Mutations in a minibinder designed against a pentatricopeptide repeat protein

The target was a pentatricopeptide repeat-containing protein from the PACMAD clade.

Target sequence: MLEKGARPNYKTWEILTTGYVQSGQMDKATDAMKKGLSLLKNCHWRPPLELVEAIAKHLEEQGSAKDAYRYTKVLRRLSLTSLPIYKSLLRAYINAAIVPPNILAMIAKDQIIMDEEMDRLIILAGKIDITCSSTPRPSQGMQKARFALSDSL

Starting binder sequence: SRAEILTRLLIHYIRTNIEDLRGIVMYLRQEGHERAADQHAEVRRGYRSLLRRVQAMDVEDAALFQRHVAEAARLLERYNELMEELAQ

Predicted structure:
Amino acid sequence: MLEKGARPNYKTWEILTTGYVQSGQMDKATDAMKKGLSLLKNCHWRPPLELVEAIAKHLEEQGSAKDAYRYTKVLRRLSLTSLPIYKSLLRAYINAAIVPPNILAMIAKDQIIMDEEMDRLIILAGKIDITCSSTPRPSQGMQKARFALSDSL
Amino acid sequence: SRAEILTRLLIHYIRTNIEDLRGIVMYLRQEGHERAADQHAEVRRGYRSLLRRVQAMDVEDAALFQRHVAEAARLLERYNELMEELAQ
Repeated sequence: MLEKGARPNYKTWEILTTGYVQSGQMDKATDAMKKGLSLLKNCHWRPPLELVEAIAKHLEEQGSAKDAYRYTKVLRRLSLTSLPIYKSLLRAYINAAIVPPNILAMIAKDQIIMDEEMDRLIILAGKIDITCSSTPRPSQGMQKARFALSDSL
Repeated sequence: SRAEILTRLLIHYIRTNIEDLRGIVMYLRQEGHERAADQHAEVRRGYRSLLRRVQAMDVEDAALFQRHVAEAARLLERYNELMEELAQ
């Protein structure tokens, strides 16, 4: 809730996200978290990891591997990743039968300490039939560049 | 085996990035962004060099595998930096 017409700051979005999670309104919690994260690009705000992880779990359960990946990319830029977040991401891809992109590189760069469940998830992801997944194509890269350049800012 | 699965997963990641970068470079040159295209092409060459080394690797050499993963991570971060620069 906005108060006194002032612009929301990261603390406002943290409070809203917490309230939405506590009441089970996970779509609203996701929106509030994204807004908090987007407003604080250069701030040292660190939302409680529990909230960050709850949103990741929600995105996993909604079945959108793409949304889970986008969320994780934002978290990586802000140094907010954790083992549970990567587990949720891997489960989202495994459930969708899609080979997850760049997962080994991302885990290694973020210095995530692996446990037995994470090892099992990585092996499951490696067993996904590549012939059932989309074959990499230059058109995907062309569209990524086109979208980047069309951001006319 | 576990080592073979991990190696195939790493190879898949590298191949995907090589093809994505091929498309990025092609589009950037087509649109006249030659400097950005050269920067992405350098990353693509890095991934191609890494691919050859991973494919020639003894899959049981866990230490070498981890060094290759670390290099893949550095290339990924450079790729992400370049894509962010395009969006500015």

All structures and binding outcomes described here are computational predictions, and none was measured.

The first design carried the binder mutations L9S, L86I and Q88R, and the outcome was a large predicted loss of binding. In the binder's first helix, Leu9 had rested against target Leu104 and Gly126. Binder Leu86, in the third helix, had met target Ala148, while Gln88 had no lasting contact. The variant could not be placed reliably on the target. Replacing a nonpolar contact with a small, polar serine was a plausible cause, although L9S was not tested alone.

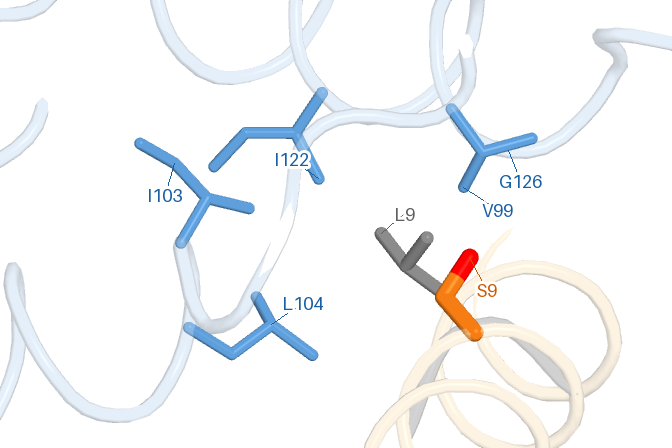
L9S overlaid on the earlier pose, with the old side chain gray, the new one orange and target residues, including Leu104 and Gly126, blue. The close-ups each come from a single predicted structure, whose polar contacts are dashed; the text counts only contacts that most of the models share.

In the Q30W and L76Q variant, predicted binding was far weaker than in the incumbent, still the starting design. Binder Gln30 had only grazed target Met142, and binder Leu76 had leaned on Asn102 in a target loop. No dependable complex emerged, and these modest contacts did not explain so large a loss.

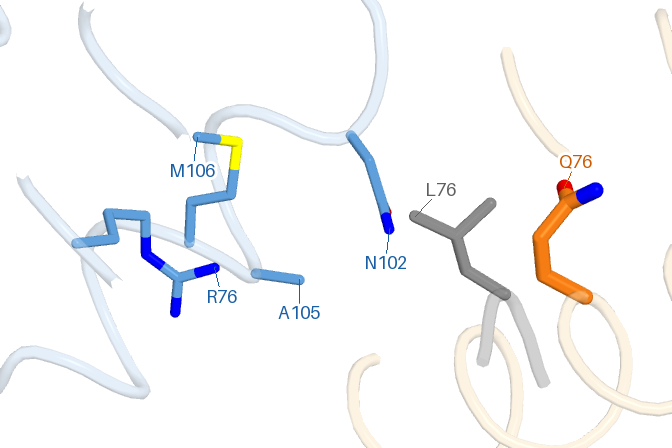
L76Q beside target Arg76, Asn102, Ala105 and Met106.

With R2W, I5L and N80G, the binder was predicted to hold much more loosely than the incumbent. Binder Arg2 had formed a salt bridge with target Asp119, Ile5 had lain along target Ile123, Gly126 and Lys127, and Asn80 had brushed target Arg76. The new binding position was uncertain. Altered packing near the start of the first helix, or a flexible glycine within the third, could have contributed.

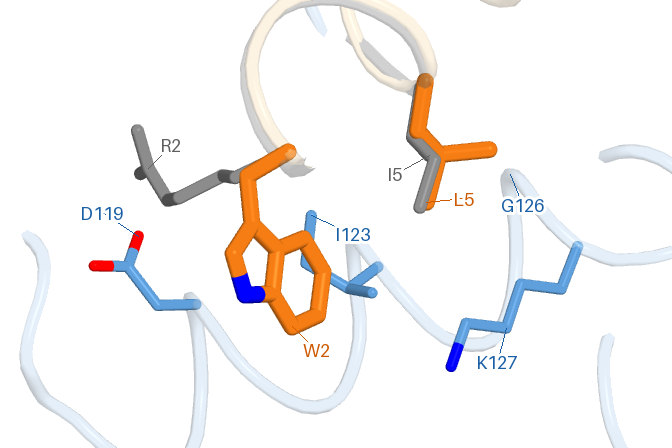
R2W and I5L overlaid on the earlier pose, near target Asp119, Ile123, Gly126 and Lys127.

The outcome of Y13K and R22K was a steep fall in computed binding. Binder Tyr13 had hydrogen-bonded to the backbone of target Pro100 and covered Pro101 through Leu104, whereas binder Arg22 had scarcely reached target Pro138. The new contacts could not be established, but a charged lysine may have been poorly suited to the uncharged stretch around position 13.

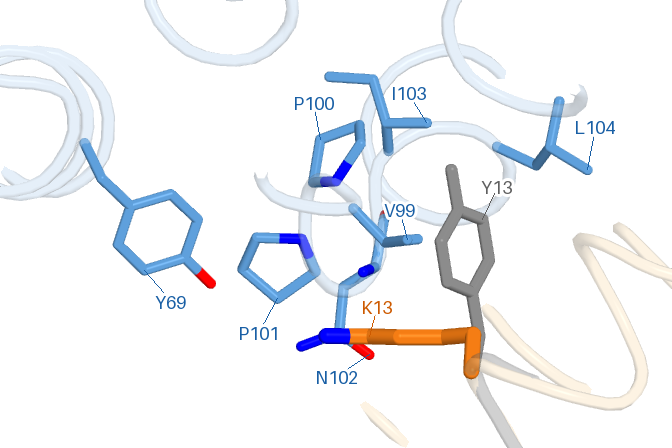
Y13K overlaid on the earlier pose, beside target Val99 through Leu104.

In the L9E and Y27F variant, modelled binding was much weaker than in the incumbent. Binder Leu9 had contacted target Leu104 and Gly126, and binder Tyr27 had spanned target Met142, Ala145, Arg146 and Leu149. No reliable arrangement was found. Placing a carboxylate against a nonpolar surface seemed more disruptive than removing a ring hydroxyl, though the effects were not separated.

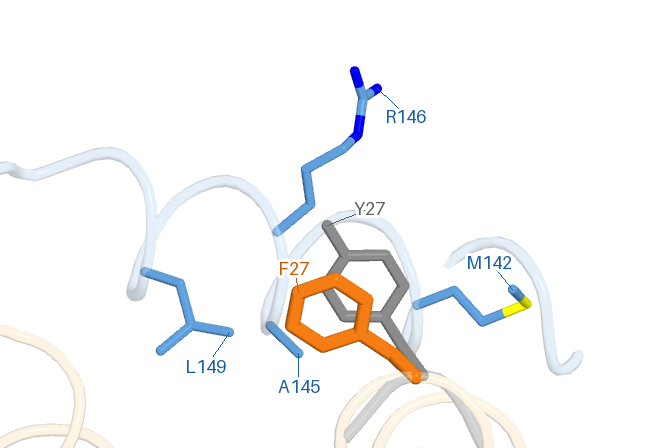
Y27F overlaid on the earlier pose, against target Met142, Ala145, Arg146 and Leu149.

I5T with N17R gave a binder expected to be far looser than the incumbent. Threonine reduced the nonpolar surface that binder Ile5 had offered to the target helix around Ile123, and a long, charged arginine replaced the Asn17 that had hydrogen-bonded to target Asn102. Either change could have mattered, and the complex was too uncertain to distinguish them.

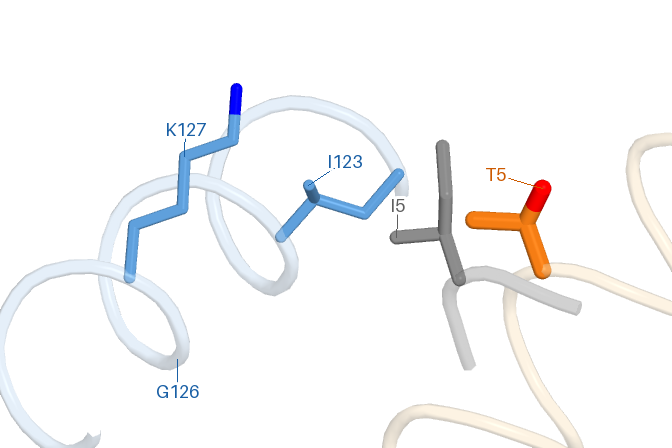
I5T beside target Ile123, Gly126 and Lys127.

The outcome of I5R and D20P was a large drop in predicted binding. Arginine introduced charge where binder Ile5 had met target Ile123 and the positively charged Lys127. Proline removed the carboxylate that had paired binder Asp20 with target Lys144, and may also have distorted the first helix. The variant had no well-defined position on the target.

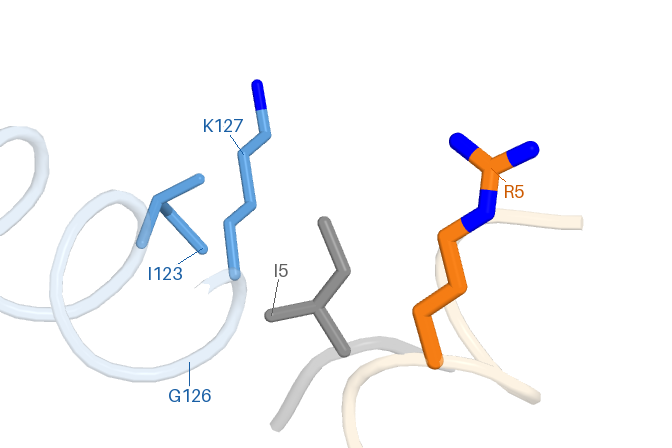
I5R overlaid on the earlier pose, near target Ile123, Gly126 and Lys127.

In the L9I and L10A variant, computed binding was far weaker than in the incumbent. Binder Leu9 had packed against target Leu104, which binder Leu10 had only skimmed. Both replacements were nonpolar, yet no trustworthy complex resulted. This suggested that hydrophobicity alone was insufficient, and that branching at position 9 or bulk at position 10 mattered.

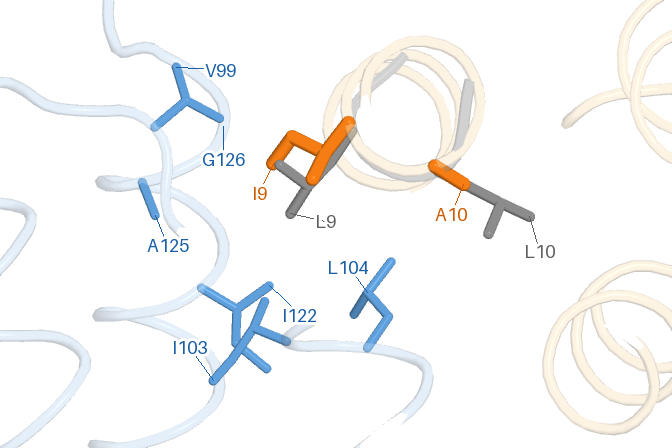
L9I and L10A overlaid on the earlier pose, near target Ile103, Leu104, Ile122 and Gly126.

With R22Q and Q30N, the binder was predicted to be about on par with the incumbent. Binder Gln22 grazed target Pro138 as arginine had, and the shorter Asn30 gave up a marginal contact with target Met142. Both positions appeared peripheral, and the mutations were not kept.

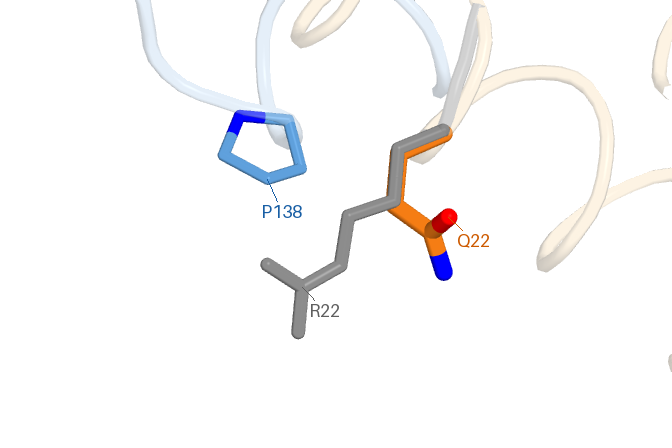
R22Q beside target Pro138.

The outcome of A73S and L86M was a large loss of modelled binding. Binder Ala73 had sat against target Ala105, but Ser73 made only glancing contact with Ala105 and Lys109. Binder Met86 retained target Ala148 and added Ala145. Elsewhere, binder Tyr13 lost its packing against target Pro101 and Leu104, so one or both mutations may have shifted how the binder sat.

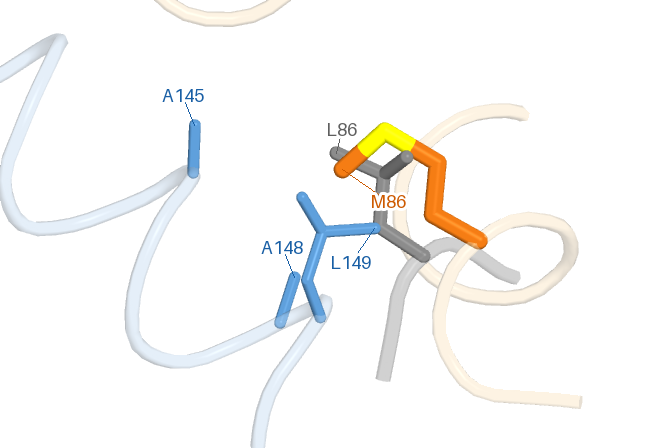
L86M beside target Ala145, Ala148 and Leu149.

In the R22K and H33Y variant, predicted binding was stronger than in the incumbent. Binder Lys22, like arginine, only brushed target Pro138. Tyr33, in a binder loop, preserved histidine's contact with target Leu149, and binder Leu86 now reached that leucine too. The larger ring may have helped to enclose this nonpolar side chain, although neither mutation was isolated. This design became the incumbent, carrying both mutations forward.

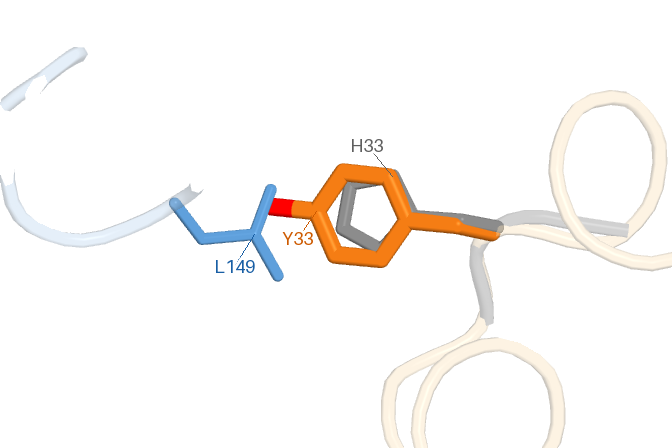
H33Y beside target Leu149.

R2S, H12R and Y13I together gave a binder computed to be much looser than the new incumbent. In that incumbent, binder Arg2 paired with target Asp119, His12 rested on target Val99, and Tyr13 now lay against target Asn102 and Ala105 without its earlier hydrogen bond. All these sites changed at once and the variant could not be positioned reliably, leaving the cause unresolved.

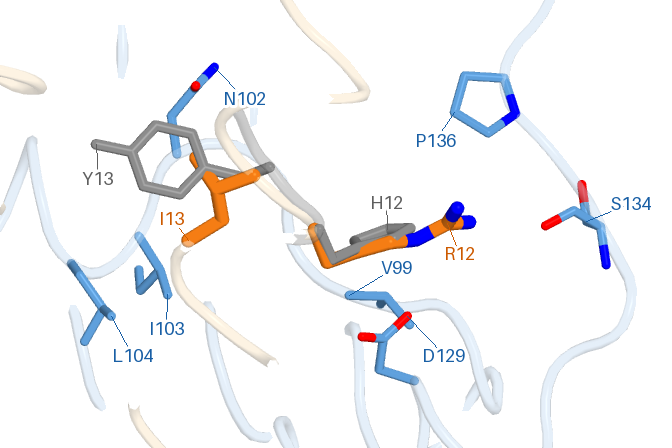
Y13I and H12R overlaid on the earlier pose, near target Val99, Asn102, Ile103 and Leu104.

The outcome of Y13N, Y27F and A70Q was a large gain in predicted binding. Where binder Tyr13 had simply packed, Asn13 hydrogen-bonded to the backbone of target Pro100, Asn102 and Ile103 and nestled against Pro101 and Asn102. Binder Leu9 also gained contact with target Ile103. Binder Phe27 kept all of tyrosine's partners, and Gln70 lightly touched target Ala108, where alanine had made no steady contact.

A short amide can both donate and accept hydrogen bonds, which suits exposed backbone in a loop. Asn13 was therefore the likeliest source of the gain, though it was not tested alone. All three mutations passed into the new incumbent.

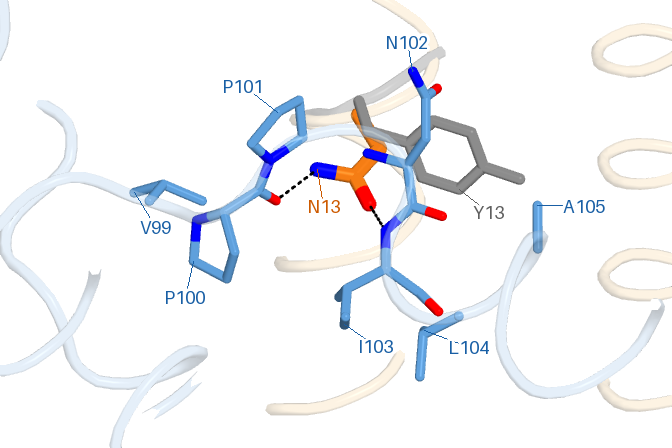
Y13N beside target Val99 through Ala105.

In the I5Q, L10F and N17T variant, expected binding was far weaker than in the incumbent. Binder Ile5, which packed along the target helix at Ile123, became polar, and Leu10, at the edge of target Leu104, became bulkier. Threonine may also have been too short to reproduce the hydrogen bond from binder Asn17 to target Asn102. No reliable complex was available to weigh these possibilities.

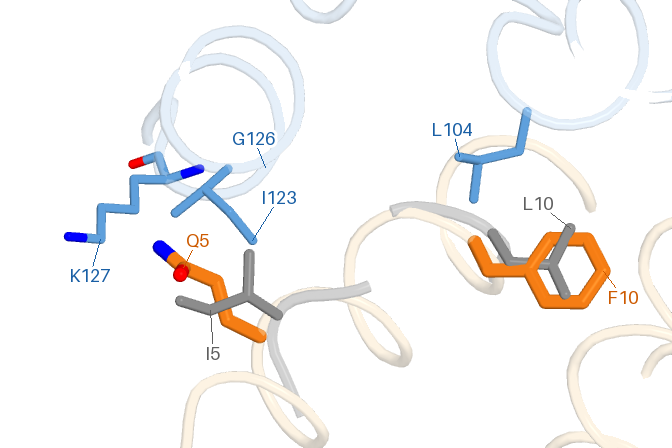
I5Q and L10F overlaid on the earlier pose, near target Leu104, Ile123, Gly126 and Lys127.

With R2Y and R8E, predicted binding was roughly level with the incumbent. Binder Tyr2 exchanged the salt bridge to target Asp119 for a hydrogen bond and still met Ile123, while Glu8 lost arginine's faint contact with target Ile130. Binder Leu6 moved from target Ile123 to Leu104, and binder Ile5 and Leu9 lost target Lys127 and Gly126, respectively. The salt bridge thus appeared replaceable, but neither mutation was retained.

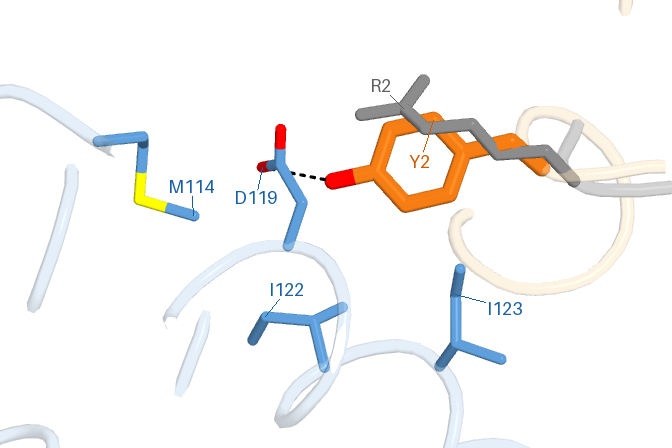
R2Y beside target Met114, Asp119, Ile122 and Ile123.

The outcome of K22H, L76Y and E84Y was no real change in computed binding. Binder Tyr76 kept leucine's contact with target Asn102, added Ala105 and Met106, and hydrogen-bonded to target Tyr69. Binder Tyr84 settled against target Arg77, which glutamate had only grazed, and binder Asp20 gained polar contacts with target Arg137 and Gln140. However, binder His22 lost the contact with target Pro138 that Lys22 had by then formed, and binder Glu19 left target Pro136. Gains and losses may have cancelled, and the incumbent stayed.

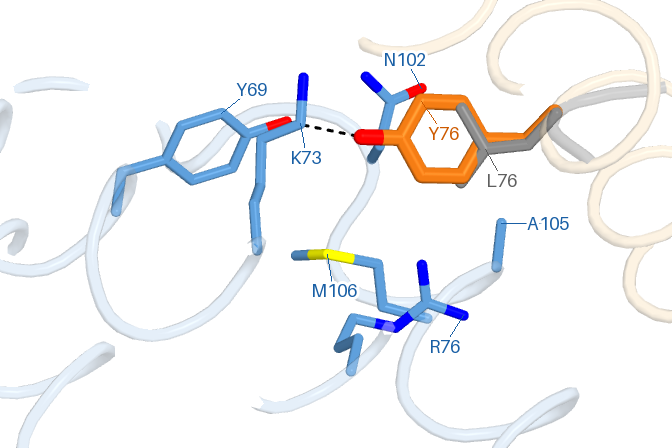
L76Y beside target Tyr69, Asn102, Ala105 and Met106.

In the T16A and L76D variant, modelled binding was about as strong as in the incumbent. Binder Ala16 rested on target Pro136, which threonine had only skimmed, and Asp76 maintained leucine's contact with target Asn102. Neither mutation was kept. This tolerance at position 76 hinted that Q30W had contributed to the earlier loss with L76Q, although that design had a different parent.

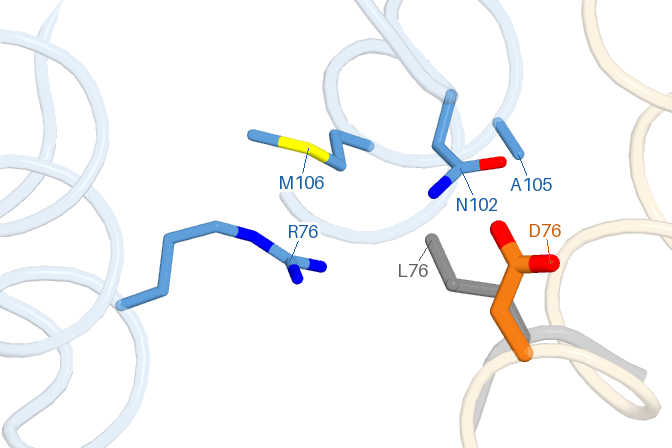
L76D beside target Arg76, Asn102, Ala105 and Met106.

K22F with F27I gave a binder predicted to hold about as tightly as the incumbent. Binder Phe22 touched target Pro138 more lightly than lysine had. Binder Ile27 retained target Met142, Ala145 and Arg146 but not Leu149, and binder Leu86 and Glu19 lost target Leu149 and Pro136, respectively. Binder Leu28 gained contact with target Leu149, perhaps compensating. The incumbent was unchanged.

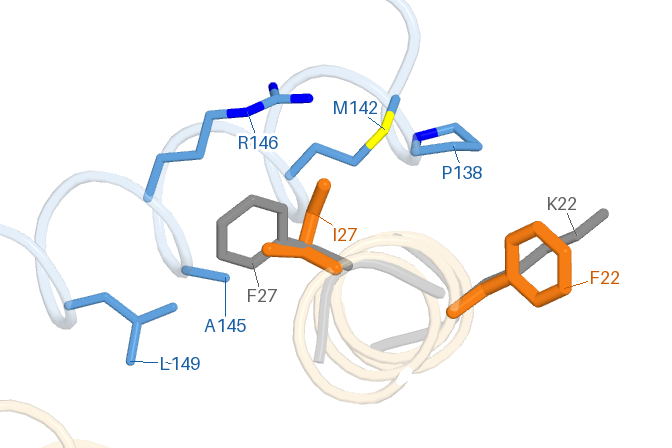
F27I and K22F near target Pro138, Met142, Ala145, Arg146 and Leu149.

The best design overall carried Y13N, R22K, Y27F, H33Y and A70Q. Its interface was modelled with confidence, and its predicted binding was far stronger than that of the starting design.

Final binder sequence: SRAEILTRLLIHNIRTNIEDLKGIVMFLRQEGYERAADQHAEVRRGYRSLLRRVQAMDVEDAALFQRHVQEAARLLERYNELMEELAQ

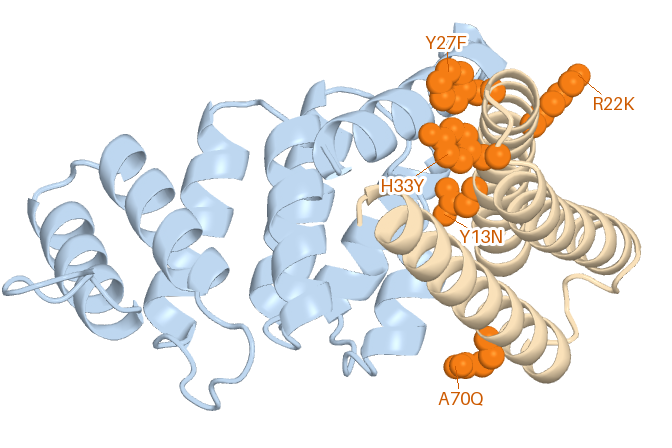
The final complex, with the target pale blue, the binder pale orange and side chains that differ from the start as orange spheres.

The predictions favored a binder whose first helix carried most of the interface. Nonpolar Ile5 and Leu9 covered the target surface formed by Ile103, Leu104, Ile123 and Gly126. Compact amides suited the adjoining loop, with binder Asn13 bonding to the target backbone and Asn17 to target Asn102. Farther along, binder Asp20 supplied a negative charge for target Lys144, while binder Ile24, Phe27, Tyr33 and Leu86 presented nonpolar or aromatic surfaces to the target helix from Gly141 to Leu149. From the third helix, binder Val69 and the small Ala73 met target Leu104 and Ala105.

Binder positions 2, 22, 27 and 76 accepted varied side chains in at least some designs, and added contacts did not always improve predicted binding. The predictions disfavored every design that replaced Ile5, Leu9 or Asn17, as well as those with lysine or isoleucine at position 13, proline at 20, or A73S paired with L86M. Because mutations were always combined, these preferences remained inferences, but they pointed toward preserving the nonpolar fit at positions 5 and 9 and offering short hydrogen-bonding side chains to the target loop.